Student: The target is a bacterial type III effector: MALGFGMKMELQQFLDALASSPEKIEFETTMAVIEDNYDFTPAAFTNGNTQNDANENNGSCKIFAFGLLNALDKEATLACFGRFYREDVLLHPENNDHQNIRNFMVTGWEGIQFETSALTAK

The starting design is a 70-residue minibinder: QNGSANLTPEERRRLERLLRILIRIYRRLKIRLWRNEAEDTPRAQRMQVILRIQIRIVTRMIERVMFRLR

A model of the two together, with the target as the first chain:
């Protein structure tokens, strides 16, 4: 049963906020929007030099699939990671955490390849 | 059947309070699950398994309460 207990936000409202105020996007808001509007199926994907098996990094899996389905550019997709991008990654360029975010900053969409569909619209 | 047909007003109020508590727990568990899905560590992966079980249990409790209130 899909009870819809997430932090519901309409998809277009989120896309408008992402376009107008990307620096205010929170990761949990992105996750809630994806859950409320899509059915998720873990999928393997390549991101530059990183190979992700199914269920290996579901946050990145969801965000990259969401970006493909909604034709987000590189920077809008990065903004969907919220503070993981803005703080953990951008303020610490010498760290090696969040490899999927760091790899996407380098190769963008050209480095992304999904083996199966991870999101299906509800 | 008529899940709410036998509820006194007092029983209904108690169930409505329980439902609000369960929904709050559900939301907290979902947020914790999502934050662990942003990490690619063995600890985060193990935590995701535990959180999915907890969410399933709370979801079933919510379903039972909602059926009784219906």
């Amino acid at each position: 049963m899909a009870l819809g207990f997430g932090m519901k936000m309409e998809l277009q409202q989120f896309l408008d906020a992402l376009a107008s105020s990307p620096e205010k996007i929170e990761f949990e808001t992105t996750m809630a929007v994806i859950e409320d509007n899509y059915d998720f199926t873990p999928a393997a994907f390549t991101n530059g030099n990183t190979q992700n098996d199914a269920n290996e990094n579901n946050g990145s899996c969801k965000i990259f699939a969401f970006g493909l389905l909604n034709a987000l550019d590189k920077e809008a997709t990065l903004a969907c990671f919220g503070r993981f991008y803005r703080e953990d990654v951008l303020l610490h360029p010498e760290n090696n955490d969040h490899q999927n975010i760091r790899n996407f900053m380098v190769t963008g969409w050209e480095g992304i390849q999904f083996e199966t569909s991870a999101l299906t619209a509800k | 059947q008529n899940g709410s047909a036998n509820l006194t007003p007092e029983e209904r109020r108690r169930l409505e309070r329980l439902l609000r508590i369960l929904i709050r727990i559900y939301r907290r568990l979902k947020i914790r699950l999502w934050r662990n899905e942003a990490e690619d560590t063995p600890r985060a992966q193990r935590m995701q398994v535990i959180l999915r079980i907890q969410i399933r249990i709370v979801t079933r409790m919510i379903e039972r309460v909602m059926f009784r209130l219906r």

Where do they meet?

Tutor: Mainly the binder's first helix lies against the target's N-terminal loop, helical residues including F27, M31 and E35, and a region around G59, K62 and F84. All structures and outcomes here are computed, with no experimental check.

Student: The first trial is Y26M+W34Y. Binder Y26 rests on target F5, and W34 on target M31, A32 and E35. What happens?

Tutor: The predicted effect is strongly negative, and no reliable pose emerges. Shrinking two aromatic side chains may remove too much packing. Neither swap is kept.

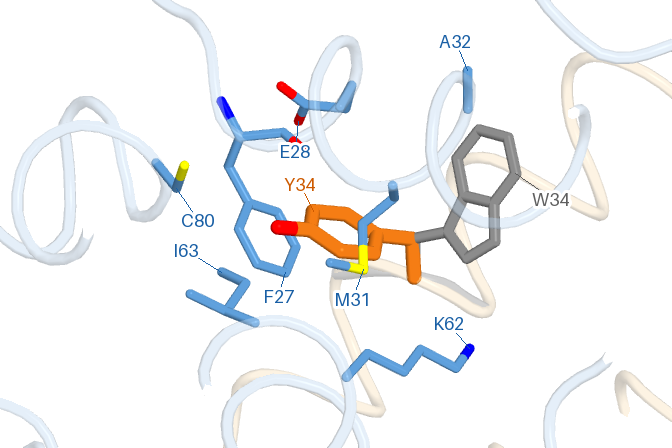
W34Y overlaid on the earlier pose near target F27, M31 and A32, with the old side chain gray, the new orange and target residues blue. Each close-up shows one of several predicted models, with close polar atoms joined by dashes; a bond that most other predictions lack is treated as absent in the text.

Student: What about A38M? The alanine touches target F27 and F84.

Tutor: Computed binding goes up, making this the current lead. Methionine keeps both contacts and adds target G59 and F81. Its long, flexible side chain probably fills hydrophobic space that alanine leaves empty.

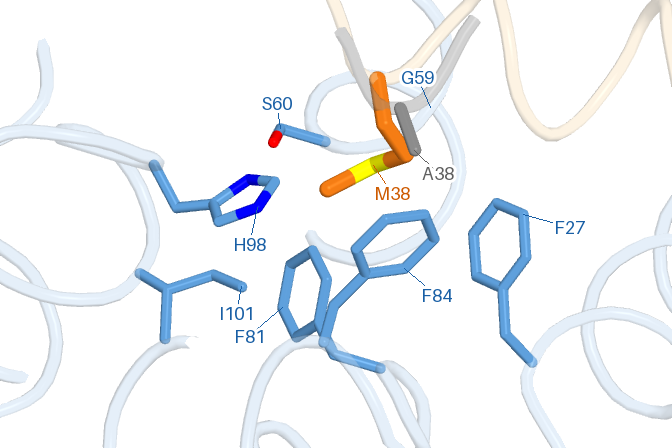
A38M among target F27, G59, F81 and F84.

Student: Next is K30N+M38V. Binder K30 forms a salt bridge with target E35, and M38 has those four contacts.

Tutor: The calculation disfavors it. Asparagine finds no steady partner, and the shorter valine no longer reaches target G59 or F81. Either loss could matter.

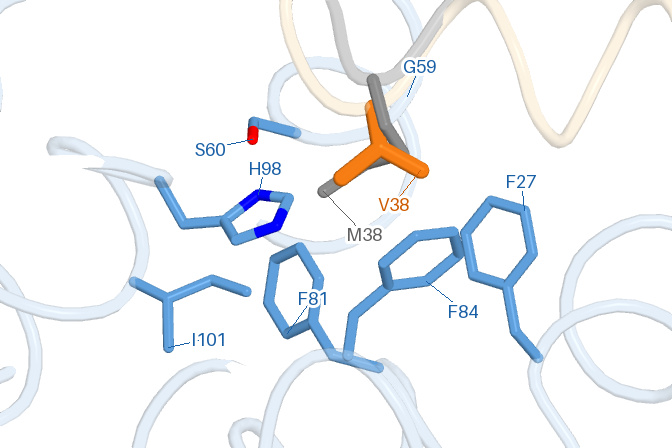
M38V with target F27, G59, F81 and F84.

Student: And W34Y alone? In the current lead, the tryptophan lies against target L3, F27, M31 and A32.

Tutor: Computed binding goes down. Tyrosine gains target M7 and a hydrogen bond to target E35, but loses L3 and F27. In this setting, the new bond apparently doesn't repay the lost packing.

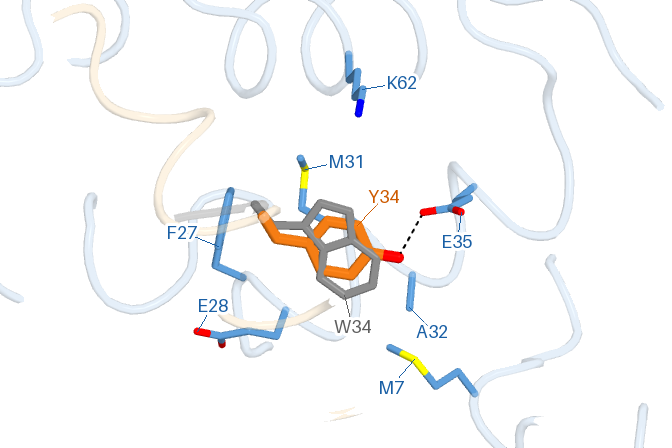
W34Y beside target M7, F27, M31 and E35.

Student: How does R27A+M38L fare? Binder R27 touches target L3 and G4, hydrogen bonding to the L3 backbone, while M38 sits among the target's phenylalanines.

Tutor: The predicted effect is negative. Leucine retains methionine's partners, whereas alanine loses hold of the loop. That points toward R27A, though the swaps aren't separated.

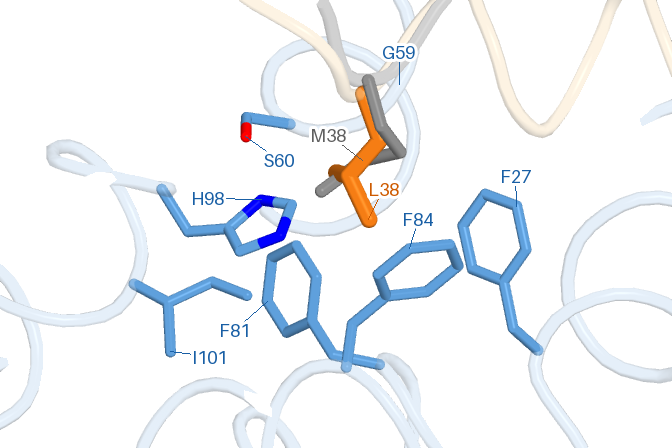
M38L amid target F27, G59, F81 and F84.

Student: Now E37K+D40N. Binder E37 makes backbone hydrogen bonds with target N58 and G59 and a salt bridge with target K62. Binder D40 touches target N57 and the like-charged E56.

Tutor: It is heavily disfavored by the calculation, with no dependable pose. Lysine facing target K62 plausibly turns attraction into repulsion, outweighing any relief from neutralizing D40.

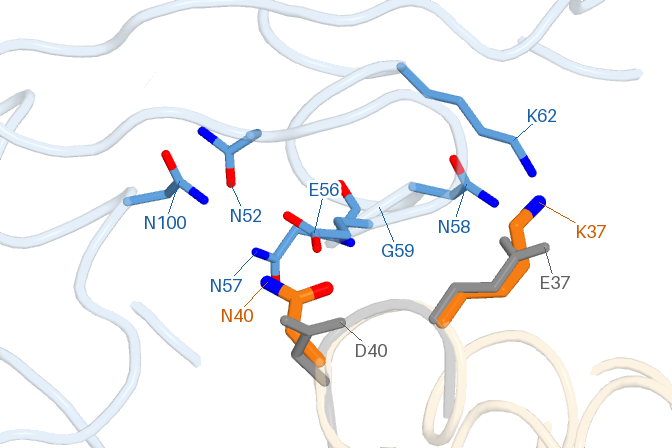
E37K+D40N superimposed on the earlier pose near target E56, N57, N58 and K62.

Student: What of Y26W+W34Y? In the current lead, Y26 touches target M1, and W34 still covers target L3, F27, M31 and A32.

Tutor: Computed binding goes up, and both swaps join A38M in the current lead. W26 spreads across target L3, G4, F5 and E35. Y34 contacts target F5, F27 and M31 and hydrogen bonds to E35. Binder K30 and I31 also gain target F5. Since W34Y alone is disfavored, W26 makes the difference in the Y34 background, perhaps by helping seat the target's loop.

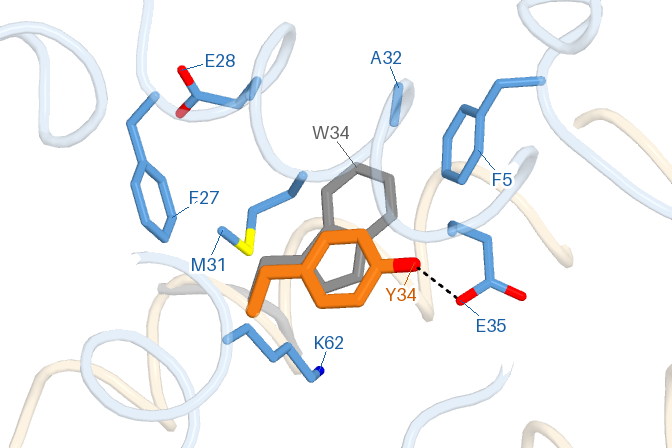
W34Y with target F5, F27, M31 and E35.

Student: Then W26K+K30A? W26 has those loop contacts, and K30 touches target F5 while pairing with target E35.

Tutor: The predicted effect is strongly negative, and the pose becomes uncertain. Losing a broad ring and a salt bridge together probably undermines this patch.

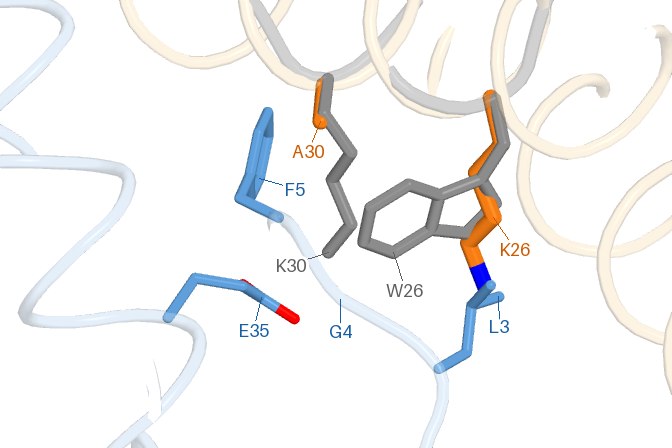
W26K+K30A placed on the earlier pose beside target L3, G4, F5 and E35.

Student: Consider Y34R+R70K. Y34 meets target F5, F27, M31 and E35, while binder R70 has no regular partner.

Tutor: Computed binding drops sharply. R34 forms salt bridges with target E28 and E35 and keeps M31, but loses both phenylalanines. K70 stays unengaged. Charge pairing seems a poor substitute for aromatic packing here.

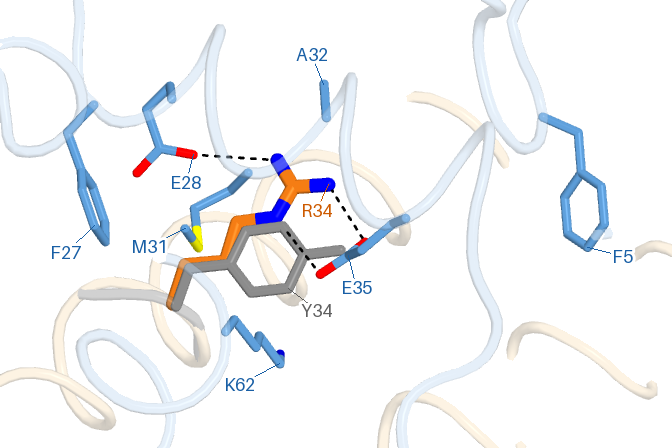
Y34R near target F5, F27, E28 and E35.

Student: How about E37Q+D40S? E37 contacts target N58, G59 and K62, and D40 only grazes target N57.

Tutor: The calculation strongly disfavors it and settles on no trustworthy pose. Glutamine has roughly glutamate's shape without its charge, so the missing salt bridge is the likelier cause.

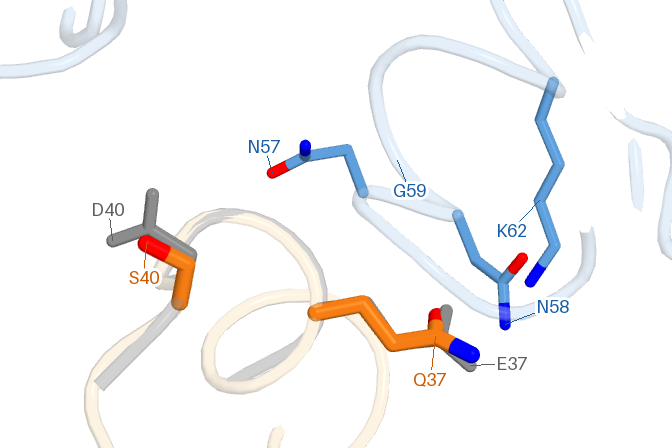
E37Q+D40S overlaid on the earlier pose by target N57, N58, G59 and K62.

Student: And R27L+D40E? R27 now hydrogen bonds to the backbone of target G4 and leans on F5. D40 brushes target N57.

Tutor: Computed binding falls steeply. E40 gains a hydrogen bond to target N57, and L27 keeps target F5. But leucine's side chain cannot donate a hydrogen bond, which may loosen the loop.

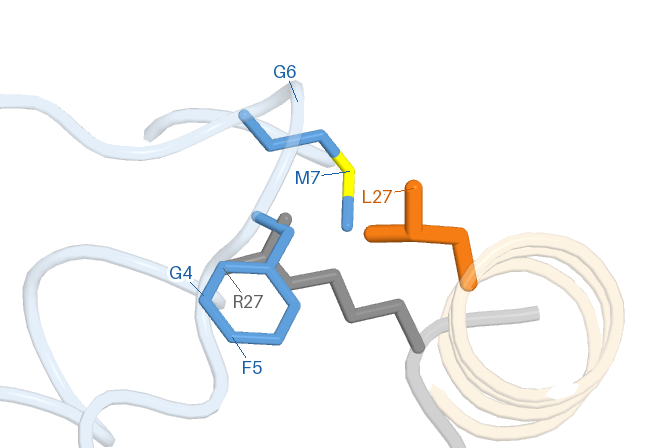
R27L alongside target G4, F5, G6 and M7.

Student: Next, R27N+I31V. R27 holds target G4 and F5, and binder I31 sits against target F5 and E28.

Tutor: There is a large negative predicted effect. N27 merely skims target M7, and V31 keeps only target E28. Binder K30 and Y34 also lose target F5, suggesting that the packing around it comes apart.

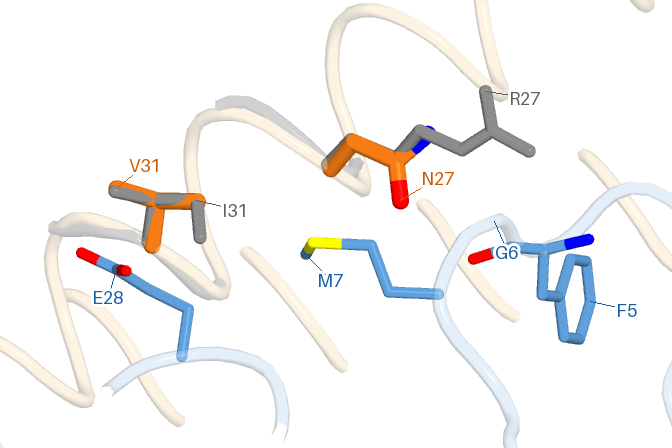
R27N+I31V near target F5, M7 and E28, with the old binder laid onto the new pose.

Student: What does K30N do alone? The lysine contacts target F5 and E35.

Tutor: Computed binding goes far down, leaving no credible pose. This isolates position 30. Asparagine is shorter and neutral, so it probably replaces neither the packing nor the salt bridge.

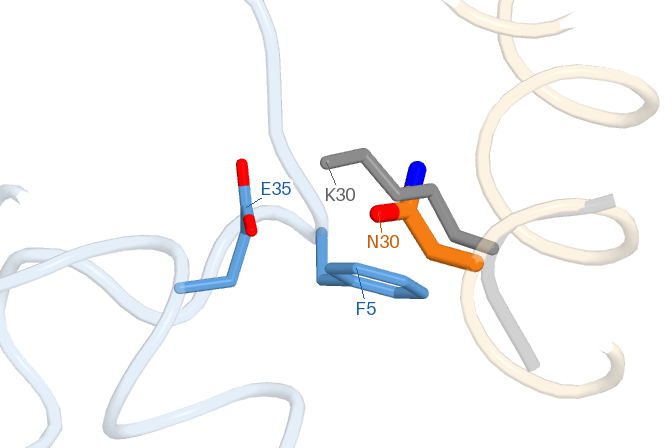
K30N superimposed on the earlier pose with target F5 and E35.

Student: Now R27S+E37Y. R27 engages target G4 and F5, and E37 engages target N58, G59 and K62.

Tutor: It is strongly disfavored by the calculation, and the binder shifts. S27 hardly reaches target L3. Y37 touches target M31 and keeps the backbone bond to G59, but has no salt bridge. Weakening two separate attachments may explain the movement.

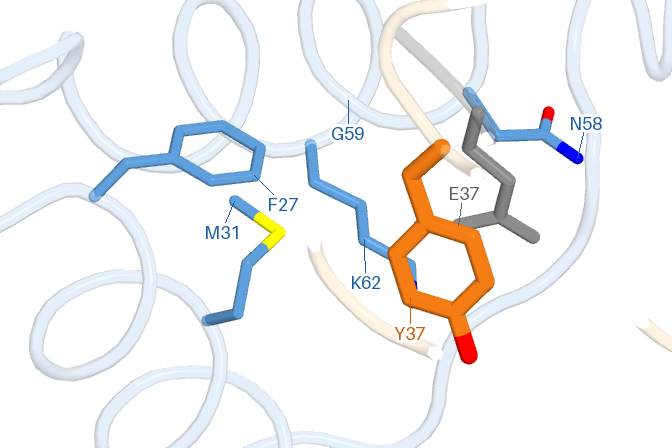
E37Y near target M31, N58, G59 and K62.

Student: What about Y34A+I62F? Y34 lies among target F5, F27, M31 and E35, and I62, on the binder's second helix, touches target L3.

Tutor: Computed binding declines sharply, and the pose moves. A34 retains only target M31, F62 has no lasting contact, and binder W26 leaves the loop. A gap left by the ring could contribute, as could the bulkier F62.

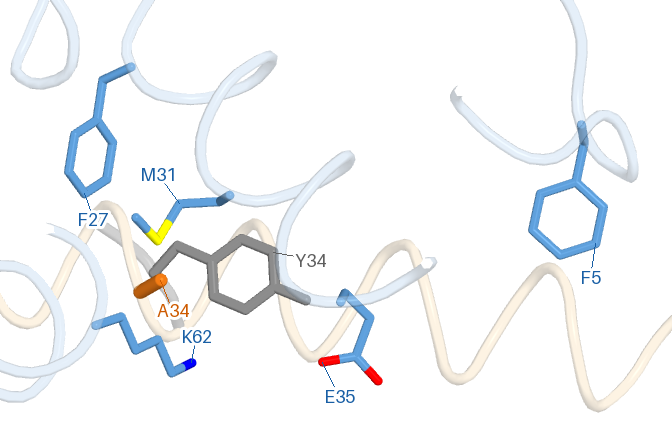
Y34A with target F5, F27, M31 and E35.

Student: And I31L+F67Y? I31 touches target F5 and E28, while binder F67 has no steady contact.

Tutor: The predicted effect is about neutral, so the current lead stays. Leucine keeps both partners and Y67 gains none. Position 31 seems to accept a similarly sized hydrophobic side chain.

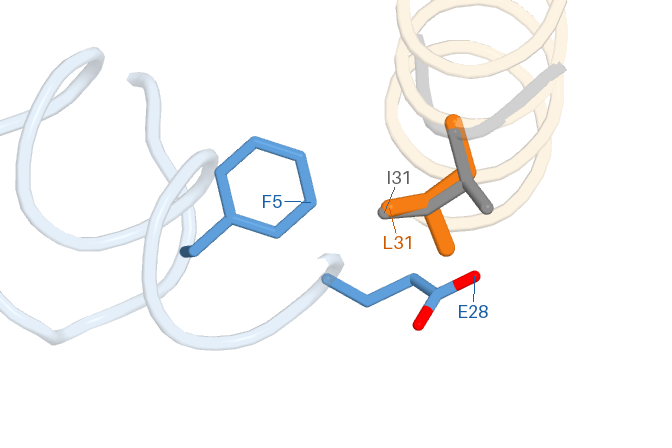
I31L beside target F5 and E28.

Student: How does R27Q+Y34E turn out? R27 bonds to target G4, both residues touch target F5, and Y34 also meets target F27, M31 and E35.

Tutor: The calculation disfavors it heavily, and the placement is unreliable. Glutamate removes the ring and would put negative charge near target E28 and E35. Glutamine may also be too short to replace arginine.

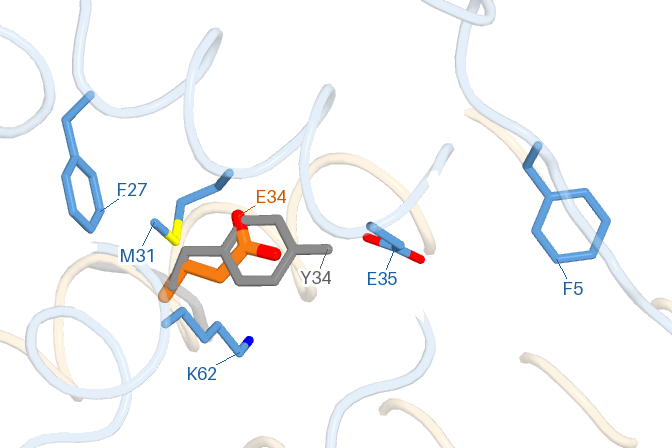
Y34E placed on the earlier pose near target F5, F27, M31 and E35.

Student: What happens with W26M? The tryptophan spans target L3, G4, F5 and E35.

Tutor: Computed binding goes down. Methionine keeps only target L3, and binder R27 loses its bond to target G4. A broad ring appears to support this loop better than a flexible chain.

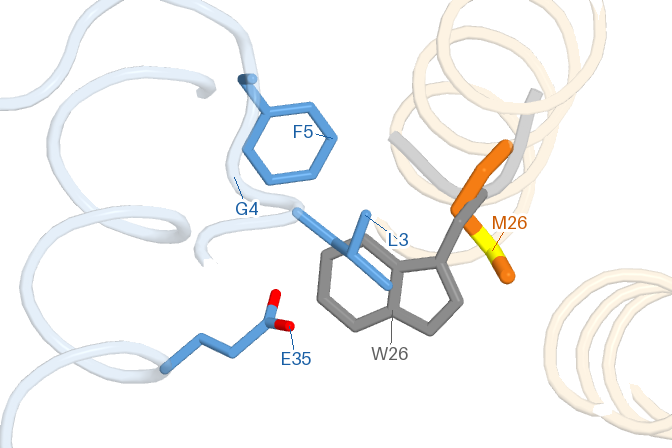
W26M beside target L3, G4, F5 and E35.

Student: Which design is best overall?

Tutor: The one carrying Y26W+W34Y+A38M, with a confidently modelled interface and computed binding far above the start: QNGSANLTPEERRRLERLLRILIRIWRRLKIRLYRNEMEDTPRAQRMQVILRIQIRIVTRMIERVMFRLR

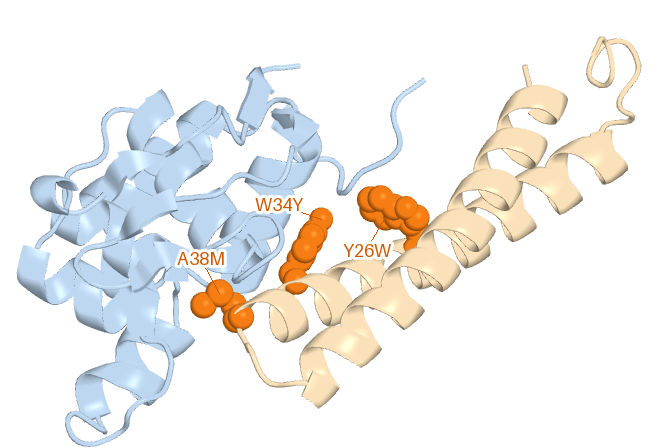
The final complex, with the target pale blue, the binder pale orange and side chains that differ from the start as orange spheres.

Student: So what does this target want from a binder?

Tutor: The predictions favor close packing around target F5: tryptophan at binder position 26, isoleucine or leucine at 31, and an aromatic ring at 34, where tyrosine is favored only alongside W26. At 38, they favor a long hydrophobic side chain, methionine here, reaching target F27, F81 and F84.

They also favor keeping binder K30 opposite target E35, binder E37 opposite target K62, and binder R27 against the loop's backbone, although 27 and 37 only ever change alongside other swaps. They weigh against shortening 27 or 30, removing the negative charge at 37, and replacing the rings at 26 and 34 with small or charged side chains.